# Shaping a nanobody against polyhydroxyalkanoic acid synthase

The target is polyhydroxyalkanoic acid synthase from Alphaproteobacteria, possibly a single domain of it.

Target sequence: MAETIKVDIPHKLGRPGARQRIDEGFAKLRQDMLGGMVKFEDTWTGDHLDFRARVMGQTVTGRLDILEEHVHVEVDLPMFLASIAEKLKGRLRKEGQVLLEKK

Starting nanobody, numbered sequentially along the chain: EVQLQASGGGLVQAGGSLRLSCAASRSISDFLLMGWYRQAPGKQRELVASILTTGRTYYPDSVKGRFAISRDNAENTVYLQMNSLKPEDTAVYYCNTVGFNLRSFWGQGTQVTVSS

A model of the two together, with the target as the first chain:
């Protein structure tokens, strides 16, 4: 494991609302991914989610915790992704903000 | 929203070559992964090539050494060079991209037919 990126994403949805948005987002990820390039698995324990993905024959693991006003996300990056870690972190924050936005 | 247009398919004799193109409606430098899949009648869709935003490539053994994926960021296009084609490569070929949010986008298929 080369690096763990960590992101905090603010929200105003409440814990159940954030949980639903994240669960819907992961369900769409599984539905959109067809074998080969990225395979995605996730497991909830309360407001904690463990996830893993297979990318180009490598495993990427991560976890997230739903808090009252933030969602904390950690992604363990293997060496082949290390050179783009800051880009991945910035994109995760931006896309997380969009996902957790009130309508 | 990403639109992908795949082209370059056709009929070719065994041993021949084809180059497929997949033009994107936005900058391909913004995607995490790009790739090509194929699906023959009655079979599941299978990955035949992928390229990471870093340039790292992946091929399954069935096409390794014969197929090469590449990209041209200036033209927003991903290519699949297919050499030493075999009848078993006959399929509809689809291009696909995965963004940093892990959302997936698919192009329309282009038919490749390899005659014996």
């Amino acid at each position: 494991m080369a690096e763990t990126i960590k992101v905090d994403i603010p929200h105003k949805l409440g814990r159940p609302g954030a949980r639903q948005r994240i669960d819907e987002g992961f369900a769409k990820l599984r539905q959109d991914m067809l074998g080969g390039m990225v395979k995605f698995e996730d497991t909830w324990t309360g407001d904690h989610l463990d996830f893993r993905a297979r990318v180009m024959g490598q495993t990427v693991t991560g976890r997230l915790d739903i808090l009252e006003e933030h969602v904390h996300v950690e992604v363990d990056l293997p060496m082949f992704l290390a050179s783009i870690a800051e880009k991945l972190k910035g994109r995760l924050r931006k896309e997380g903000q969009v996902l957790l936005e009130k309508k | 929203e990403v639109q992908l247009q795949a082209s370059g398919g056709g009929l070719v004799q065994a041993g021949g070559s084809l180059r497929l193109s997949c033009a994107a409606s936005r900058s391909i430098s913004d995607f995490l992964l790009m790739g090509w899949y194929r699906q023959a009648p009655g079979k599941q869709r299978e990955l035949v090539a992928s390229i990471l935003t870093t340039g790292r490539t992946y091929y399954p053994d069935s096409v390794k050494g014969r197929f090469a994926i590449s990209r041209d960021n200036a033209e927003n296009t991903v290519y699949l060079q297919m050499n030493s084609l075999k009848p078993e490569d006959t399929a509809v070929y689809y291009c696909n991209t995965v963004g940093f949010n892990l959302r997936s986008f698919w192009g329309q298929g282009t038919q490749v037919t390899v005659s014996s």

Every structure and binding change here is a computer prediction, not an experimental observation.

## CDR3 and neighboring loops

Q: What do L52E, N101F and L102I do together? Binder Leu52 touches target Met56, Phe80 and Leu81, binder Asn101 meets target Glu95, and binder Leu102 contacts target Met33 and Phe40.

A: The modelled interaction gets weaker, with no reliable pose. Putting charged glutamate on a greasy patch is one plausible cause.

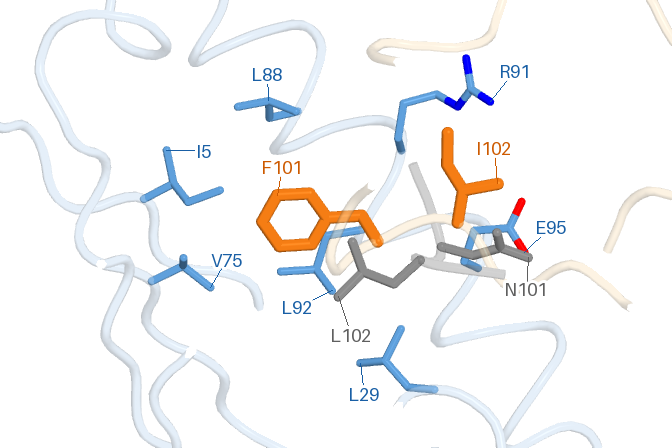
N101F and L102I near target Leu29, Arg91 and Glu95, with old side chains gray, new ones orange and target residues blue. Only one of the repeated predictions is pictured each time, with dashes for its possible hydrogen bonds; a bond that most other predictions lack is treated as absent in the text.

Q: How about T57V, F100Y and L102F? Binder Thr57 grazes target Met56, binder Phe100 rests on target Lys87, Leu88 and Arg91, and binder Leu102 touches target Met33 and Phe40.

A: Predicted binding hardly moves, so the starting design stays. Tyr100 keeps the same partners, probably because the ring survives. Val57 has no lasting contact, and Phe102 only brushes target Leu29.

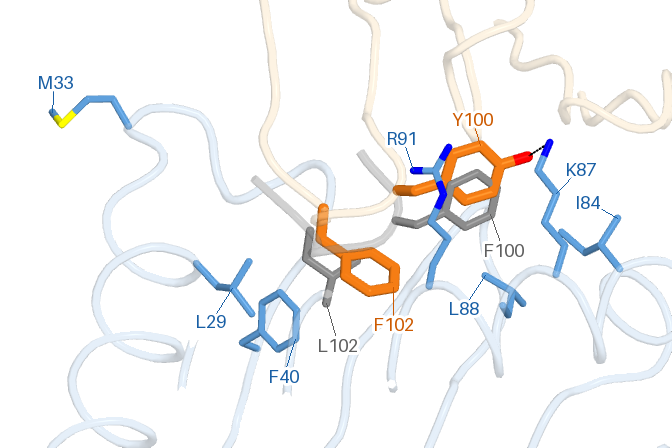
F100Y and L102F near target Leu29, Met33, Lys87 and Arg91.

Q: What follows from S29I, T54Y and L102V? Binder Ser29 has no regular partner, binder Thr54 skims target Ser83 and Ile84, and binder Leu102 still meets target Met33 and Phe40.

A: The variant underperforms in silico and cannot be placed confidently. Tyrosine may crowd the target helix, but no change is isolated.

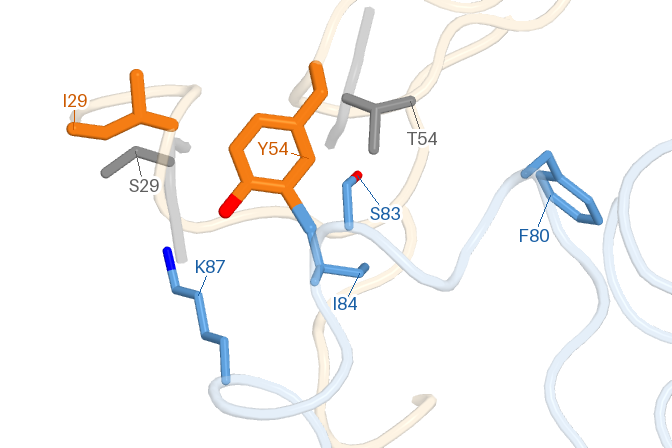
T54Y and S29I, with target Phe80, Ser83 and Ile84.

## The ends of CDR3

Q: What happens with N96F, where binder Asn96 touches target Met37?

A: The modelled interface improves, making this the running best. The pose shifts, binder Phe96 and Val98 settle against target Leu34, and binder Ser104 hydrogen-bonds to its backbone. Covering that hydrophobic residue likely helps.

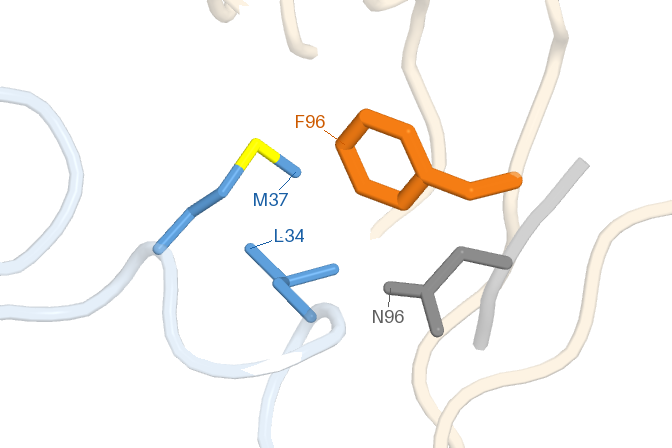
N96F beside target Leu34 and Met37.

Q: And S50N, L102S and S104V? Binder Ser50 brushes target Met56, binder Leu102 now contacts target Leu29 and Met33, and binder Ser104 hydrogen-bonds to the backbone of target Asp32 and Leu34.

A: This is a much poorer predicted binder, with no dependable pose. Giving up both a greasy side chain and a hydroxyl may undermine CDR3's hold.

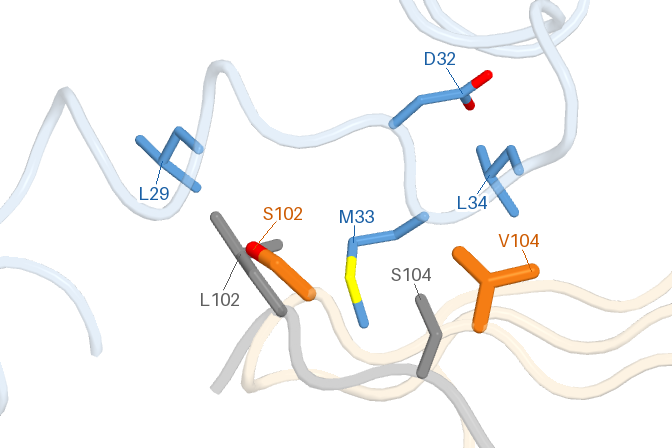
S104V and L102S near target Leu29, Asp32, Met33 and Leu34.

## CDR2 and the target helix

Q: What does T54M do, given binder Thr54's light contact with target Phe80, Ser83 and Ile84?

A: The modelled interface deteriorates sharply, and no convincing pose emerges. This spot may lack room for a long side chain.

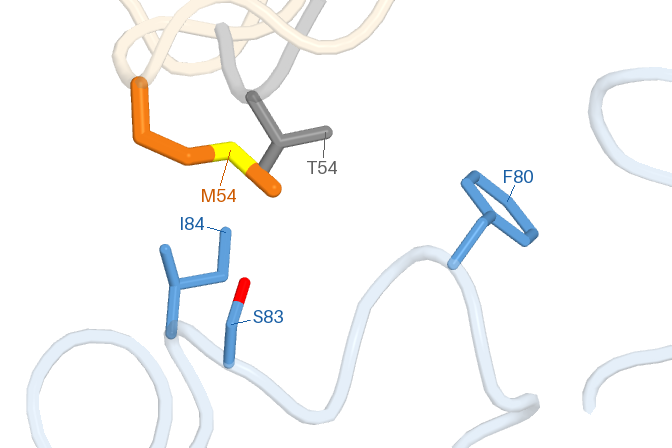
T54M beside target Phe80, Ser83 and Ile84.

Q: How do L33W, S50W and F100E fare? Binder Leu33 contacts target Met56, which binder Ser50 grazes, and binder Phe100 lies against target Lys87 and Leu88.

A: The combination is computed to be unfavorable. In a shifted pose, Trp33 meets target Ile84, Trp50 covers target Val55, Met56 and Phe80, and Glu100 reaches target Arg91. However, binder Leu52 loses target Met56 and binder Val98 loses target Leu34. The bulky rings may displace useful contacts.

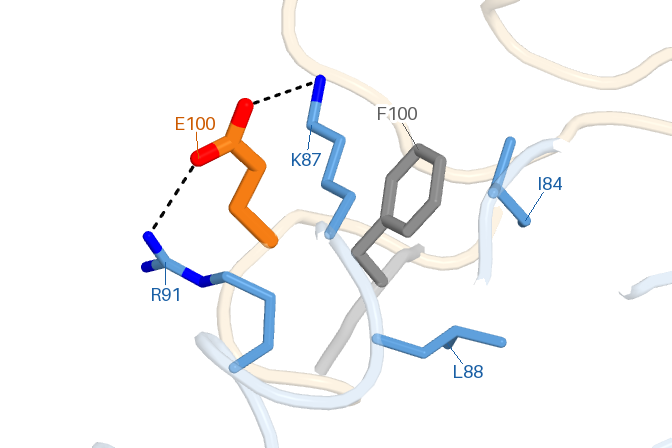
F100E near target Lys87, Leu88 and Arg91.

Q: What about T53I, Y58N, N101I and L102F? In the binder, Thr53 touches target Ile84, Tyr58 target Met56 and Gly57, and Leu102 target Leu29 and Met33, while Asn101 skims target Arg91 and Glu95.

A: The modelled interaction gets far weaker. With four changes and no trustworthy pose, the cause is unclear.

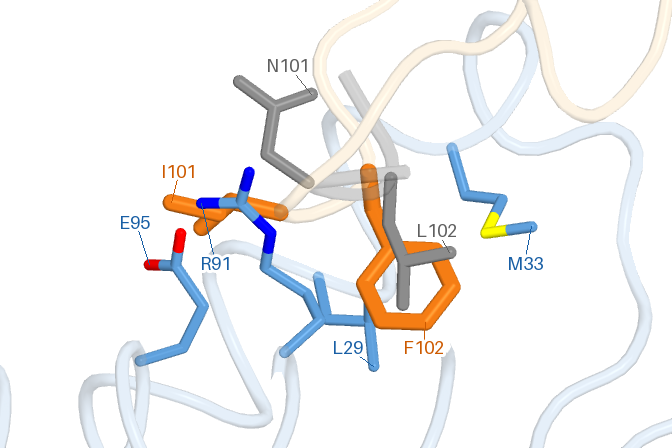
L102F and N101I laid onto the earlier design's pose, near target Leu29, Met33, Arg91 and Glu95.

Q: What does T54N do, again replacing the binder threonine that grazes target Phe80, Ser83 and Ile84?

A: It underperforms in silico. Asn54 hydrogen-bonds to the backbone of target Phe80, but binder Leu33 loses target Met56. The polar gain may not repay the lost hydrophobic contact.

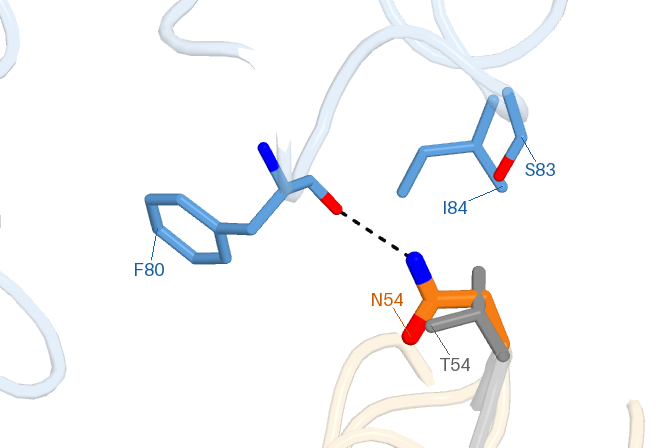
T54N beside target Phe80, Ser83 and Ile84.

Q: How does L52F affect binder Leu52's patch of target Met56, Phe80 and Leu81?

A: The result is a poorer predicted binder. Phe52 keeps target Met56 and Phe80 but misses Leu81, and binder Tyr58 loses target Gly57. Although binder Leu47 and Thr54 gain contacts, a flat ring seems to fit less well than branched leucine.

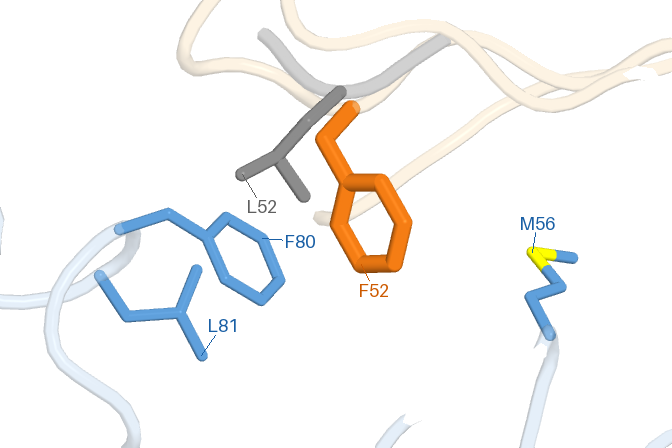
L52F against target Met56, Phe80 and Leu81.

Q: What if T54N comes with T57N, Y58K and V98P? Binder Thr54 skims target Phe80, Ser83 and Ile84, and binder Thr57 skims target Met56. Binder Tyr58 contacts target Met56 and Gly57, and binder Val98 target Leu34.

A: The modelled interaction gets stronger, and all four are carried forward. The pose shifts, with Asn54 hydrogen-bonding to target Ser83's side chain and backbone and touching Ile84. Lys58 meets target Phe80, Asn57 grazes it, and Pro98 contacts target Val55 and Met56. Binder Leu32 takes over target Lys87 and Leu88 from binder Phe100. Since T54N alone was unfavorable, any benefit from it probably depends on the other changes.

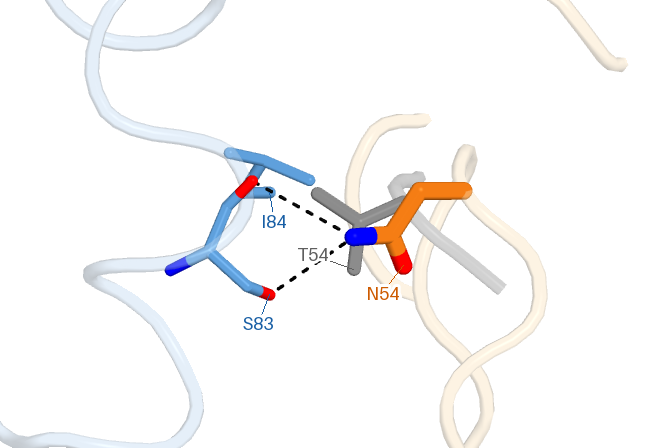
T54N near target Ser83 and Ile84, with the old binder laid onto the new pose.

Q: What comes of L33V, N54T, L102I and S104G? In the binder, Leu33 touches target Met56, Asn54 bonds to target Ser83, Leu102 meets target Gly25 and Leu29, and Ser104 meets target Leu34.

A: The variant badly underperforms in silico, without a credible pose. Removing asparagine's amide while trimming two other side chains may loosen several contacts at once.

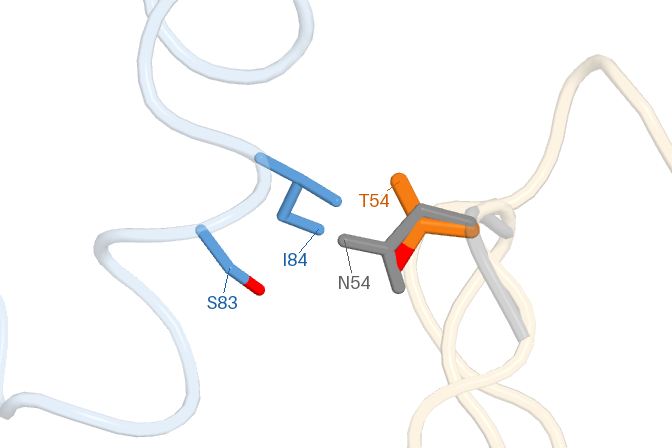
N54T laid onto the earlier design's pose, beside target Ser83 and Ile84.

## The hydrophobic center and its rim

Q: What does L33I do alone, with binder Leu33 resting on target Met56?

A: The modelled interface is about as good, so the running best stands. Ile33 keeps target Met56 and adds Leu81, while binder Phe100 loses target Arg91, perhaps an even trade.

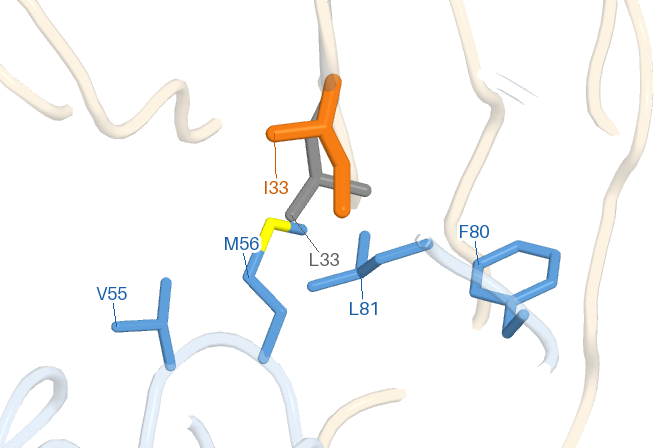
L33I near target Met56 and Leu81.

Q: How about S50L, L52Y and N54F? Binder Ser50 brushes target Met56 and Phe80, binder Leu52 contacts target Phe80 and Ile84, and binder Asn54 bonds to target Ser83.

A: They are computed to be strongly unfavorable, leaving the pose uncertain. Three larger side chains probably crowd CDR2, and phenylalanine cannot replace asparagine's hydrogen bonds.

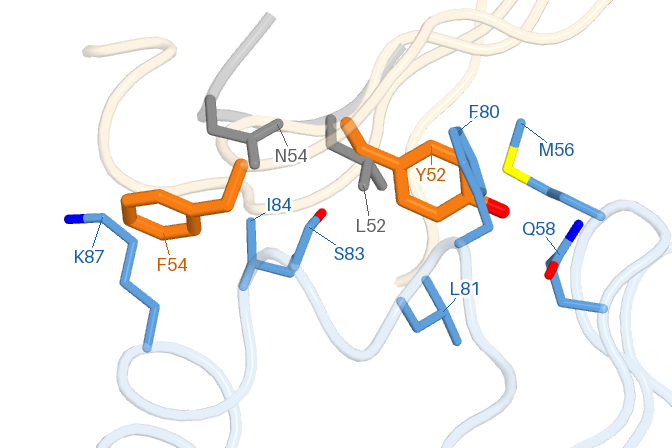
L52Y and N54F laid onto the earlier design's pose, near target Phe80, Ser83 and Ile84.

Q: What happens when L33I joins F96N and N101G? Binder Leu33 touches target Met56, binder Phe96 target Met37 and Met56, and binder Asn101 target Glu95.

A: This better predicted binder becomes the running best. Ile33 again adds target Leu81, and Gly101 only grazes target Glu95. Binder Asn96, Tyr37 and Pro98 all reach target Leu34, with Pro98 also gaining target Met33. L33I alone was neutral, so the other changes probably matter, perhaps by making room around target Leu34 in this pose.

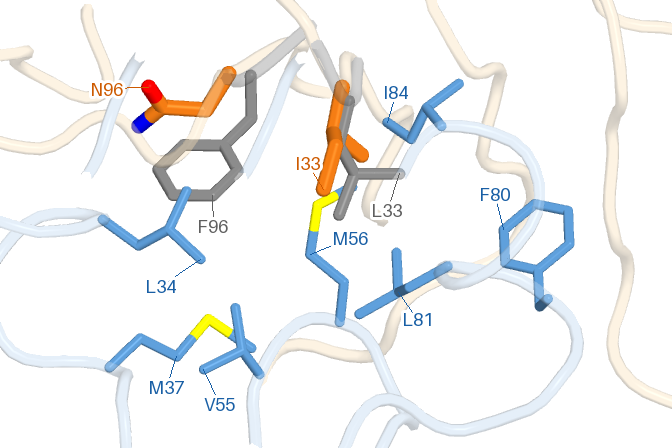
L33I and F96N among target Leu34, Met37, Met56 and Leu81.

Q: What do N96K, F100M and G101S do? Binder Asn96 contacts target Leu34, binder Phe100 now meets target Leu29, Met33 and Glu95, and binder Gly101 skims that glutamate.

A: The modelled interface deteriorates greatly. Lys96 touches target Met37 instead, Met100 and Ser101 have no stable partners, and binder Pro98 loses target Met33 and Leu34. Uncovering this greasy stretch is a likely cause.

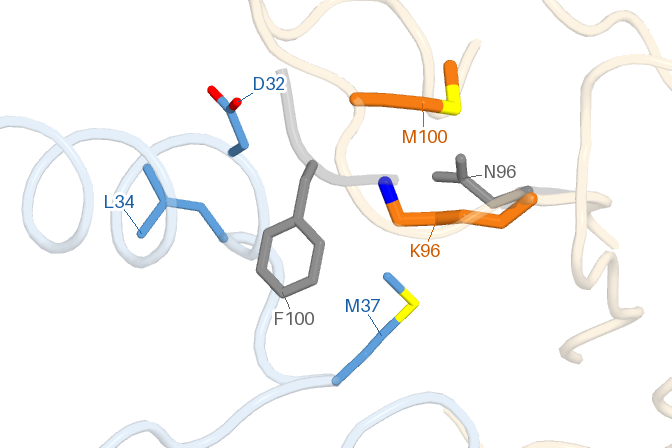
F100M and N96K near target Asp32, Leu34 and Met37, with the old binder laid onto the new pose.

Q: And D30Y, N54Q and P98Y? Binder Asp30's backbone hydrogen-bonds to target Arg91, binder Asn54 bonds to target Ser83, and binder Pro98 contacts target Met33, Leu34 and Met56.

A: The modelled interaction gets much weaker, and no pose is well supported. Tyrosine may overfill proline's niche, and glutamine may overreach target Ser83.

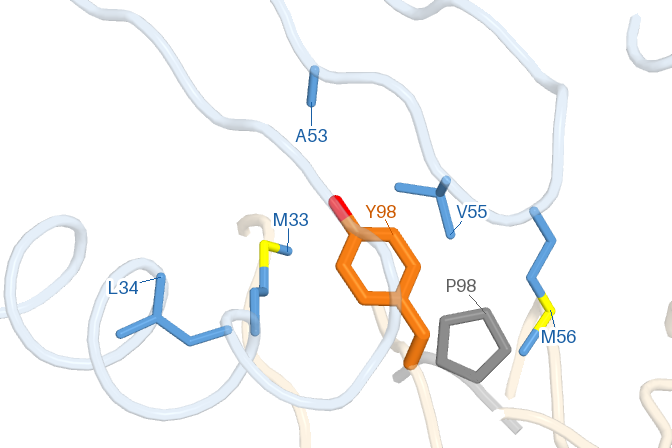
P98Y near target Met33, Leu34 and Met56.

Q: What does F31L do, given that binder Phe31 has no consistent target contact?

A: Predicted binding is essentially unchanged, and the running best stays. Leu31 also lacks a partner, which may explain the tolerance. Binder Phe100 trades target Glu95 for Leu88 and a backbone hydrogen bond to Arg91.

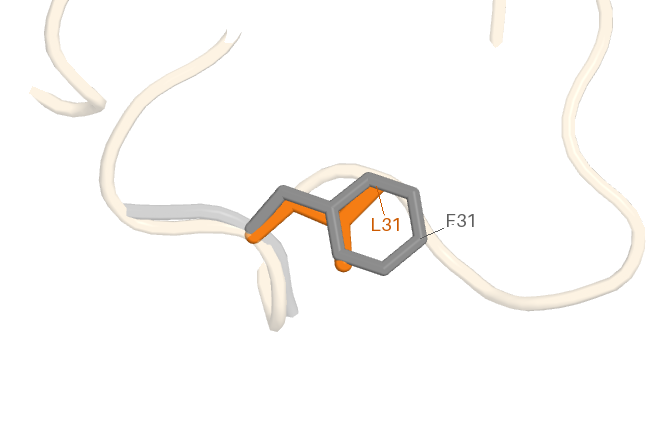
F31L, with no target residue close enough to draw.

## What this target wants

The overall best design carries L33I, T54N, T57N, Y58K, V98P and N101G, with position 96 back to asparagine. It is a far better predicted binder than the start, although its modelled interface is only moderately confident.

Its sequence: EVQLQASGGGLVQAGGSLRLSCAASRSISDFLIMGWYRQAPGKQRELVASILTNGRNKYPDSVKGRFAISRDNAENTVYLQMNSLKPEDTAVYYCNTPGFGLRSFWGQGTQVTVSS

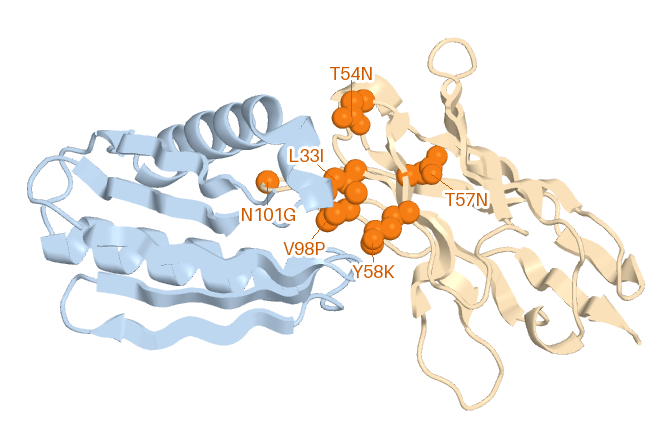
The final complex, with the target pale blue, the binder pale orange and side chains that differ from the start as orange spheres.

The predictions favor compact hydrophobic side chains at the center: binder Ile33 or Leu33 against target Met56, Leu52 against target Phe80 and Ile84, and Pro98 against target Met33, Leu34 and Met56. Binder framework residues Tyr37, Arg45 and Trp106 help cover target Leu34 and Met37, with Asn96 also meeting Leu34.

Around the rim, they favor a short amide at binder position 54 for target Ser83, provided the pose suits it. An aromatic ring at binder position 100 covers target Leu29 and Met33, binder Lys58 meets target Phe80, and binder Leu32 lies along target Lys87, Leu88 and Arg91.

They disfavor rings at binder position 52, long or bulky residues at 54 and, more tentatively, new charges at 52 or 96 and bulk at 50 or 98. Many of these changes come only in combination, so the pattern is firmer than any single residue's role.